Fitting an antibody Fv to the loops and helices of PhoP

A tryptophan in a surface loop is the landmark of this site, with charged side chains and helices close by. The target is the alkaline phosphatase synthesis transcriptional regulatory protein PhoP from Arcticibacter, possibly just one domain of it. Every complex here is a model, and every binding outcome is a prediction drawn from such models.

Target sequence: MKKKILVIEDDEDIQDILTLLLTEEGYEVVSSRDGKIVEDIKTILPDLVLCDIWVPTVKGSEICKIIKSDETTKHIPFILISTSIKLSNLALECGADDYIQKPFHIKEVTTLLKAYI

Starting Fv: VH: DVQLQESGPSLVKPSQTLSLTCSVTGDTKKLLYLSWIRKFPGNRLEYMGYVLLGVITTYNPSLKSRISITRDTSKNQYYLDLNSVTTEDTATYYCANNPFEYWGQGTLVTVSA VL: DIVLTQSPATLSVTPGNSVSLSCRASQSVRKFLHWYQQKSHESPRLLIKYASERLSGIPSRFRGRGRGTRFRLSINSVETEDFGMYFCQQSFDDPYTFGGGTKLEIK

Structure prediction before any mutation:
Amino acid sequence: MKKKILVIEDDEDIQDILTLLLTEEGYEVVSSRDGKIVEDIKTILPDLVLCDIWVPTVKGSEICKIIKSDETTKHIPFILISTSIKLSNLALECGADDYIQKPFHIKEVTTLLKAYI
Amino acid sequence: DVQLQESGPSLVKPSQTLSLTCSVTGDTKKLLYLSWIRKFPGNRLEYMGYVLLGVITTYNPSLKSRISITRDTSKNQYYLDLNSVTTEDTATYYCANNPFEYWGQGTLVTVSA
Amino acid sequence: DIVLTQSPATLSVTPGNSVSLSCRASQSVRKFLHWYQQKSHESPRLLIKYASERLSGIPSRFRGRGRGTRFRLSINSVETEDFGMYFCQQSFDDPYTFGGGTKLEIK
């Protein structure tokens, strides 16, 4: 079975790039441009979450806290992606497993994912 | 659609706890956010806090030692408790989702001796 | 706290004319700014979310624009039911905050 990655990113171009990259690497990609998708986390049951901080409805840091607060989902690797200068602090505060600073190189994403899935 | 309705006392004495209930009906599945907002005399709106998916609670720092927002899932009700009120807490209190598309009708609470 | 400054405080208009209401943020809120209408004795009504997204059922004469620190709500050809208070609100950073409001009244 292909590993499933949930990508939460409201920038359509970045979303498209990540989807193409991850599909070419053999992953199944579920994508959303809205943080409301966190309501469906237990139905999706992704093997990893890539999430931008600044998305509509539910911010990425709040999505992280929700996932990490539930015994059935807290094991899922959660990776923040952002242009934020405070990214490392935000990742620590919300319990994210790692982060990727924008702009990023394609290999940076694929190398990081192999460390977690 | 979701319907929200506030209920509770219209008069509270200073130093007491203001306790309000927000009842949720209609499409009553879990709201994502349930927020409390108040409108002071003079049309100033203040965001008080929210509960997200019944899990994450965030309070306005100006209120954080006095405010509690809780949920009873069996009754589809959310509660606001505001401790140690003064006359400065006189306002119309609303519950709402986020962004604030669905609002209750509001309930005026007067804090007076 | 992020301060939202609305101007003008009061705007008198004859029905049929167009108006533009301003909201300025003390720091960038990106697109996380929302507009509400509140008529006398009613609850606030969300008109525009995320700077420019008009809610279903809101007349097309209402338009939101802006990003960062400067936002505007335009009402083309004001109708008698449009009079009331208008508030902007940011959801970028805690605590969420509202502007002081603009009163739209009949001239």

Numbering is sequential along each chain, with no antibody scheme. Binder residues are labelled heavy-chain or light-chain, and all others belong to the target. Each trial modifies the reference, the best design so far, and is compared with it.

Trial 1 swaps heavy-chain leucine 32 to proline and heavy-chain isoleucine 56 to valine. The leucine rests against Lys36 and Glu39, the isoleucine against Lys65 and Ile66. These swaps likely make a poorer binder than the reference. No reliable docking emerges. Proline restricts the backbone and may distort its loop, though neither swap is tested alone.

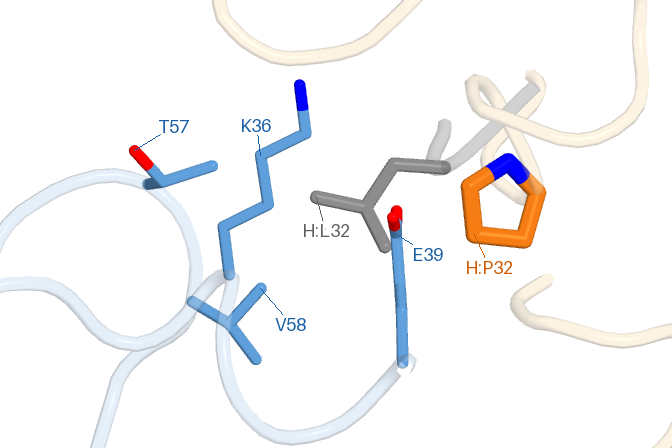
Heavy-chain leucine 32 to proline near target Lys36, Glu39, Thr57 and Val58, with the old side chain gray, the new one orange and target residues blue. The close-ups each come from a single predicted structure, whose polar contacts are dashed; the text counts only contacts that most of the models share.

Trial 2 swaps light-chain lysine 31 to tyrosine and light-chain tyrosine 96 to arginine. The lysine forms a salt bridge with Asp10, while the tyrosine grazes Lys59. Following these swaps, the Fv is predicted to bind more strongly, and it becomes the reference. Light-chain Tyr31 hydrogen-bonds to Asp10 and lies against it, and light-chain Arg96 forms a salt bridge with Glu62. Both acids now have a partner, which plausibly explains the gain.

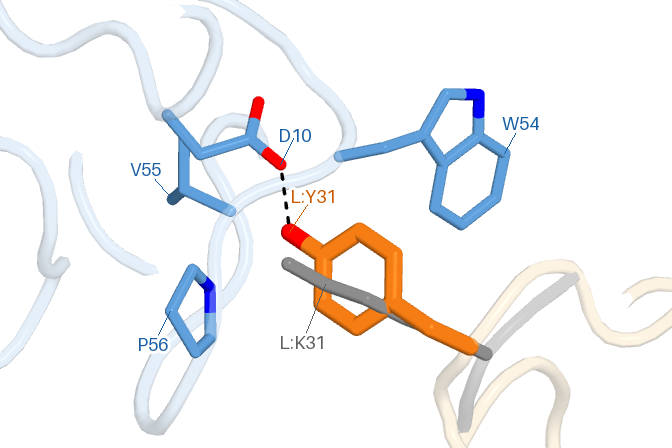
Light-chain lysine 31 to tyrosine, with target Asp10, Trp54, Val55 and Pro56.

Trial 3 swaps heavy-chain leucine 32 to tyrosine and heavy-chain tyrosine 33 to isoleucine. The leucine contacts Glu39, and the tyrosine hydrogen-bonds to Glu62 and the Thr57 backbone. The predicted affinity trails that of the reference. Heavy-chain Tyr32 reaches Glu39 and Thr57, but heavy-chain Ile33 only brushes Thr57. Its side chain cannot make the lost hydrogen bonds, which is the likely cost.

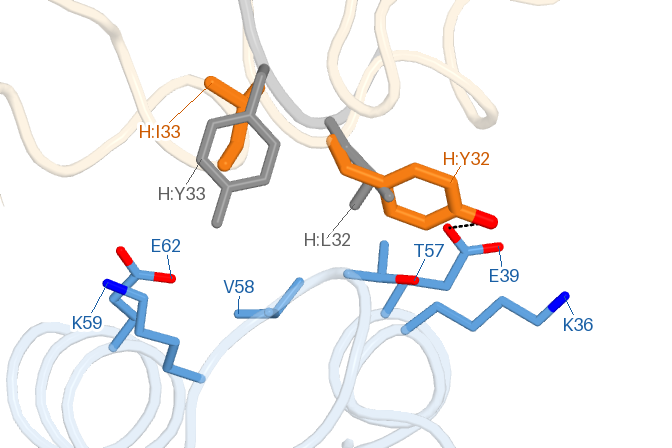
Heavy-chain leucine 32 to tyrosine and tyrosine 33 to isoleucine, with target residues including Glu39, Thr57 and Glu62.

Trial 4 swaps light-chain tyrosine 31 to phenylalanine and light-chain arginine 96 to lysine, replacing the partners of Asp10 and Glu62. The result is likely a poorer binder. Light-chain Phe31 leans on Pro56 instead, and light-chain Lys96 finds no lasting contact. Phenylalanine lacks the hydroxyl, and lysine lacks arginine's reach and broad guanidinium group, so even conservative swaps may release both acids.

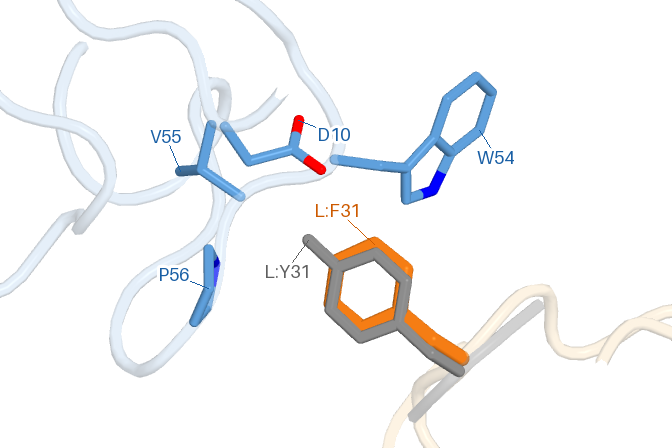
Light-chain tyrosine 31 to phenylalanine, with target Asp10, Trp54, Val55 and Pro56.

Trial 5 swaps light-chain valine 29 to isoleucine and light-chain serine 91 to aspartate. Neither old residue holds a steady contact with the target. Following these swaps, modelled binding is stronger, and both carry forward. Light-chain Ile29 stays out of contact, while light-chain Asp91 makes a backbone hydrogen bond with Lys59. An acid may suit that lysine's neighborhood, but the contacts only partly explain the gain.

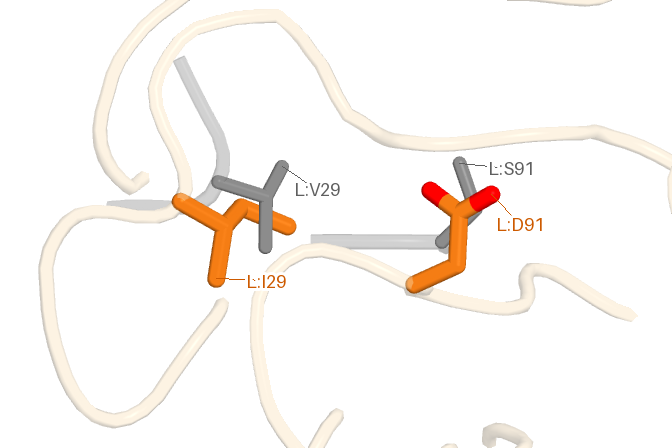
Light-chain serine 91 to aspartate and valine 29 to isoleucine, with no target residue near enough to draw.

Trial 6 swaps heavy-chain lysine 30 to serine, tyrosine 50 to phenylalanine and isoleucine 56 to valine, plus light-chain serine 52 to threonine. The tyrosine hydrogen-bonds to Glu62, the isoleucine meets Lys65, and the others have no stable contact. The computed affinity exceeds that of the reference, so all four stay. Heavy-chain Val56 sits against both Lys65 and Ile66, heavy-chain Phe50 only skims Glu62, and the others remain out of contact. A better fit on the helix may contribute, and with other partners available, Glu62 can apparently spare this hydroxyl.

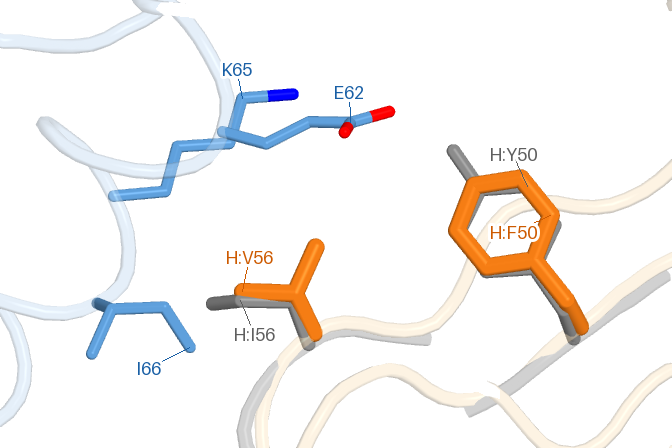
Heavy-chain isoleucine 56 to valine and tyrosine 50 to phenylalanine, with target Glu62, Lys65 and Ile66.

Trial 7 swaps light-chain aspartate 93 to glutamine and light-chain arginine 96 to isoleucine. The aspartate grazes Lys59, and the arginine pairs with Glu62 despite lying near the positive Lys59. This is likely a far poorer binder. Light-chain Ile96 loses touch with the target, light-chain Gln93 brushes Trp54, and heavy-chain Tyr33 stops packing against Glu62. New contacts elsewhere, including a salt bridge from light-chain Asp94 to Lys59, seem unable to offset the loosened hold on Glu62.

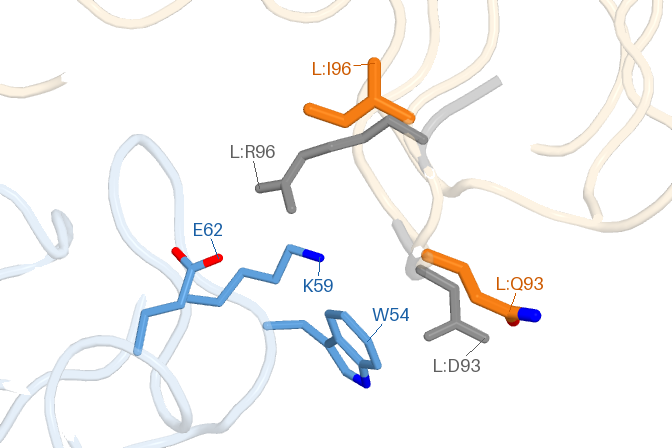
Light-chain arginine 96 to isoleucine and aspartate 93 to glutamine, with target Trp54, Lys59 and Glu62.

Trial 8 swaps light-chain phenylalanine 32 to isoleucine and light-chain arginine 96 to leucine. The ring covers Trp54 and Val55, and the arginine holds Glu62. Following these swaps, the Fv is predicted to bind much more weakly. The model settles on no dependable arrangement, perhaps because an aromatic contact and a salt bridge go together.

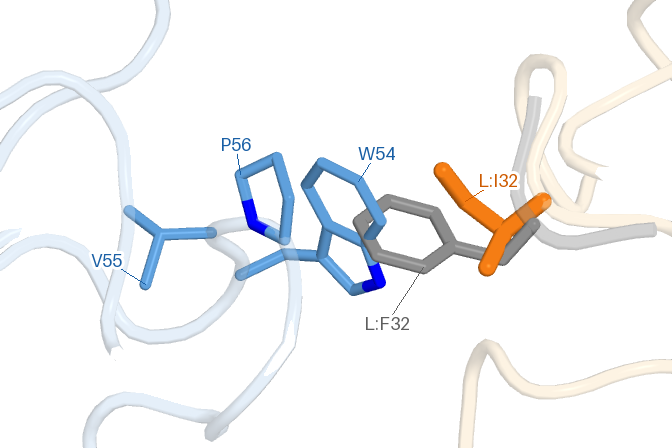
Light-chain phenylalanine 32 to isoleucine, with target Trp54, Val55 and Pro56.

Trial 9 swaps heavy-chain lysine 29 to arginine and light-chain phenylalanine 32 to leucine. The lysine just reaches Glu39, and the ring spans Trp54 and Val55. The expected affinity falls short of the reference's. The arginine is as marginal as the lysine, while the leucine keeps Trp54 but loses Val55. This patch probably needs a broad, flat side chain.

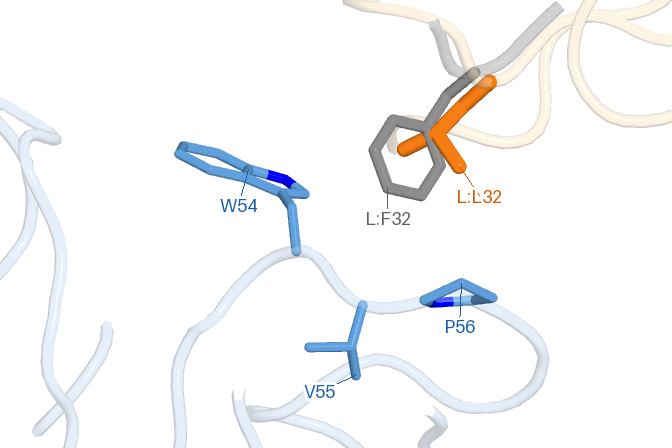
Light-chain phenylalanine 32 to leucine, with target Trp54, Val55 and Pro56.

Trial 10 swaps light-chain arginine 30 to tyrosine and light-chain tyrosine 50 to arginine. The arginine pairs with Asp10 and lies along Trp54, while the tyrosine rests on Pro56 and hydrogen-bonds to the Thr57 backbone. The swaps likely give a poorer binder. Both packing contacts survive, and light-chain Tyr30 adds a hydrogen bond to Thr83. That apparently cannot repay losing the Asp10 salt bridge and the bond to Thr57.

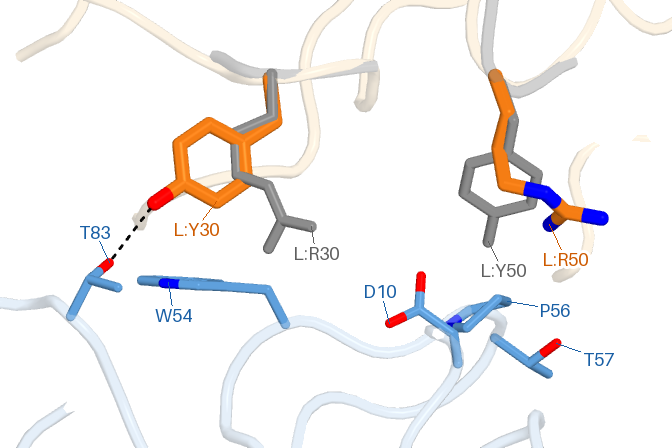
Light-chain tyrosine 50 to arginine and arginine 30 to tyrosine, with target Asp10, Trp54, Pro56, Thr57 and Thr83.

Trial 11 swaps heavy-chain phenylalanine 50 to asparagine and phenylalanine 100 to threonine, with light-chain arginine 30 to leucine and phenylalanine 92 to leucine. The first skims Glu62 and the second has no steady contact. The light-chain pair both pack against Trp54, the arginine also bridging to Asp10 and the phenylalanine making backbone hydrogen bonds with Trp54 and Lys59. Following these swaps, predicted binding is about as strong as before, and the reference stands. Neither new heavy-chain residue engages the target, and both leucines keep only the Trp54 packing. A new salt bridge from light-chain Asp94 to Lys59 may balance the polar losses.

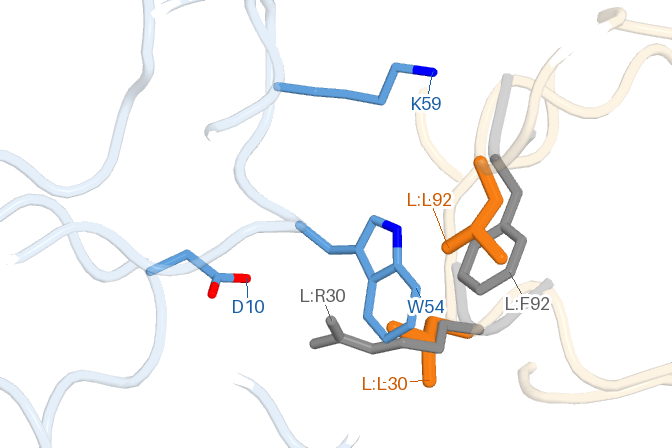
Light-chain phenylalanine 92 to leucine and arginine 30 to leucine, with target Asp10, Trp54 and Lys59.

Trial 12 swaps heavy-chain leucine 53 to valine and light-chain aspartate 93 to glutamine. The leucine sits against Ile66, and the aspartate is at the edge of Lys59. The modelled affinity trails that of the reference. The valine still meets Ile66, and the glutamine holds no contact. Such small changes explain little, though a shorter side chain or a lost negative charge could matter.

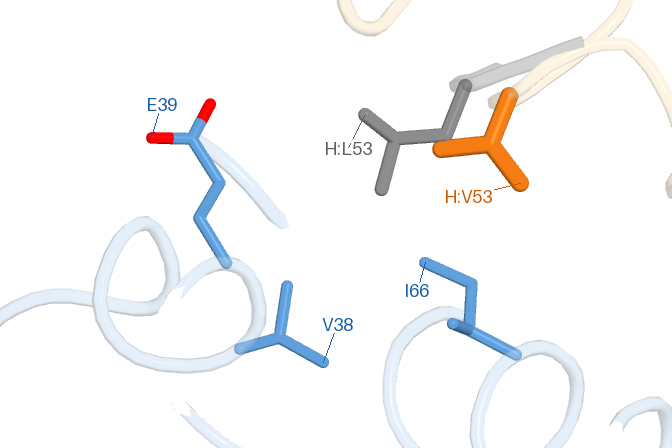
Heavy-chain leucine 53 to valine, with target Val38, Glu39 and Ile66.

Trial 13 swaps heavy-chain tyrosine 33 to aspartate and phenylalanine 50 to tyrosine, with light-chain tyrosine 50 to alanine and phenylalanine 92 to leucine. The heavy-chain pair border Glu62, both old tyrosines bond to the Thr57 backbone, and the light-chain rings pack on Pro56 and Trp54 respectively. This is likely a much poorer binder. No convincing complex forms. Plausibly, Thr57 loses its partners while the aspartate repels Glu62.

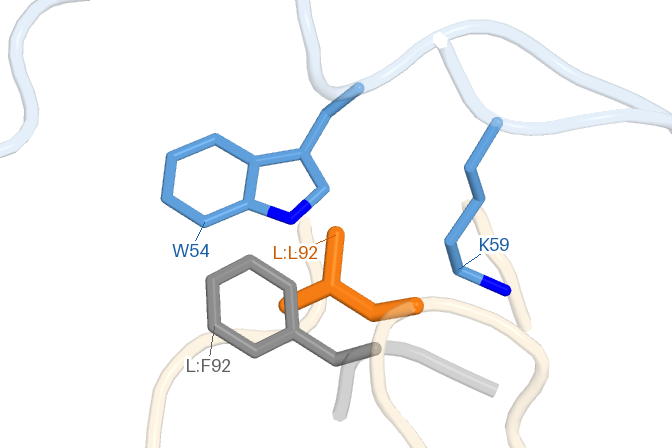
Light-chain phenylalanine 92 to leucine, with target Trp54 and Lys59.

Trial 14 swaps heavy-chain leucine 32 to tryptophan and light-chain phenylalanine 92 to leucine. The old leucine touches Glu39, and the phenylalanine engages Trp54 and Lys59. Following these swaps, the Fv is expected to bind more weakly. The tryptophan spreads over Lys36, Val38, Glu39, Thr57 and Val58, while the new leucine keeps Trp54 but loses the backbone hydrogen bonds. Wider contact need not help. Since the same light-chain swap is tolerated in trial 11, the bulky tryptophan may share the blame.

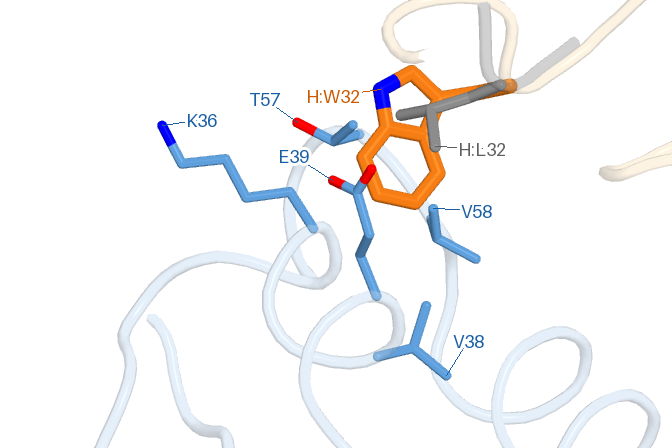
Heavy-chain leucine 32 to tryptophan, with target Lys36, Val38, Glu39, Thr57 and Val58.

Trial 15 swaps heavy-chain phenylalanine 50 to methionine, with light-chain tyrosine 31 to arginine, tyrosine 50 to tryptophan and arginine 96 to phenylalanine. In order, the old residues skim Glu62, bond to Asp10, hold Pro56 and Thr57, and pair with Glu62. The predicted affinity falls far below the reference's. No trustworthy docking is found, possibly because several polar anchors change at once.

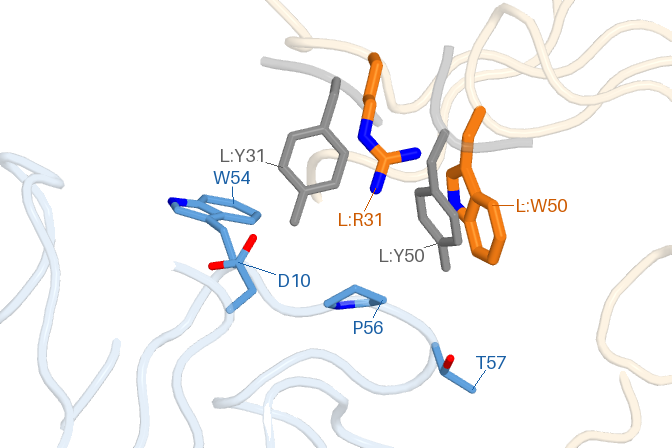
Light-chain tyrosine 50 to tryptophan and tyrosine 31 to arginine, with target Asp10, Trp54, Pro56 and Thr57.

Trial 16 swaps heavy-chain phenylalanine 100 to glutamine and light-chain tyrosine 31 to phenylalanine. The first has no lasting contact, and the second hydrogen-bonds to Asp10. The outcome is likely a poorer binder. The glutamine stays clear of the target, and light-chain Phe31 hardly reaches Asp10. As in trial 4, the missing hydroxyl is a plausible cause.

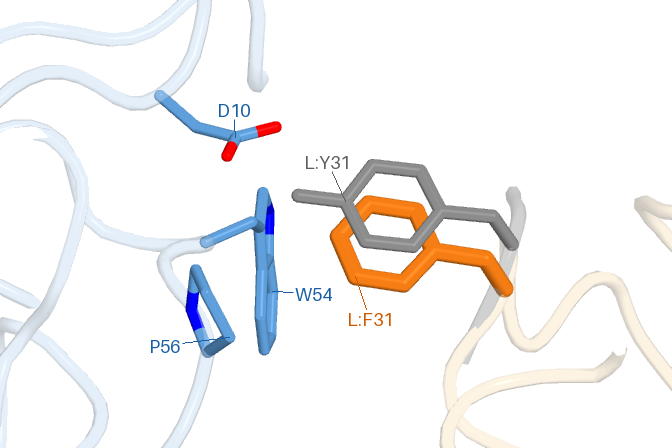
Light-chain tyrosine 31 to phenylalanine, with target Asp10, Trp54 and Pro56.

The best design is therefore that of trial 6, which also carries the swaps of trials 2 and 5. It is predicted to bind far better than the starting Fv, with moderate confidence in the modelled interface.

Final Fv: VH: DVQLQESGPSLVKPSQTLSLTCSVTGDTKSLLYLSWIRKFPGNRLEYMGFVLLGVVTTYNPSLKSRISITRDTSKNQYYLDLNSVTTEDTATYYCANNPFEYWGQGTLVTVSA VL: DIVLTQSPATLSVTPGNSVSLSCRASQSIRYFLHWYQQKSHESPRLLIKYATERLSGIPSRFRGRGRGTRFRLSINSVETEDFGMYFCQQDFDDPRTFGGGTKLEIK

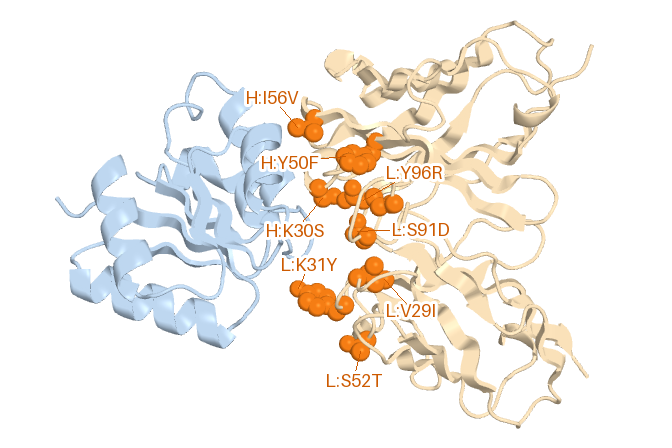
The final complex, with the target pale blue, the binder pale orange and side chains that differ from the start as orange spheres.

The predictions favor a binder that covers the Trp54 loop and supplies partners for the acids Asp10 and Glu62, although no swap is tested alone. They favor light-chain Phe32 over Trp54 and Val55, and light-chain Tyr31 with its hydroxyl on Asp10. Glu62 is best served by light-chain Arg96 and heavy-chain Tyr33, and the latter joins light-chain Tyr50 in bonding to the Thr57 backbone. The helix around Ile66 suits aliphatic side chains, here heavy-chain Leu52, Leu53, Val55 and Val56. Light-chain positions 30 and 92 appear more forgiving, at least with Trp54 still covered and Lys59 paired.

The predictions argue against replacing light-chain Arg96, even with lysine, against stripping the hydroxyls that meet Asp10 and Thr57, and against shrinking light-chain Phe32. They also discourage proline or a large ring in place of heavy-chain Leu32.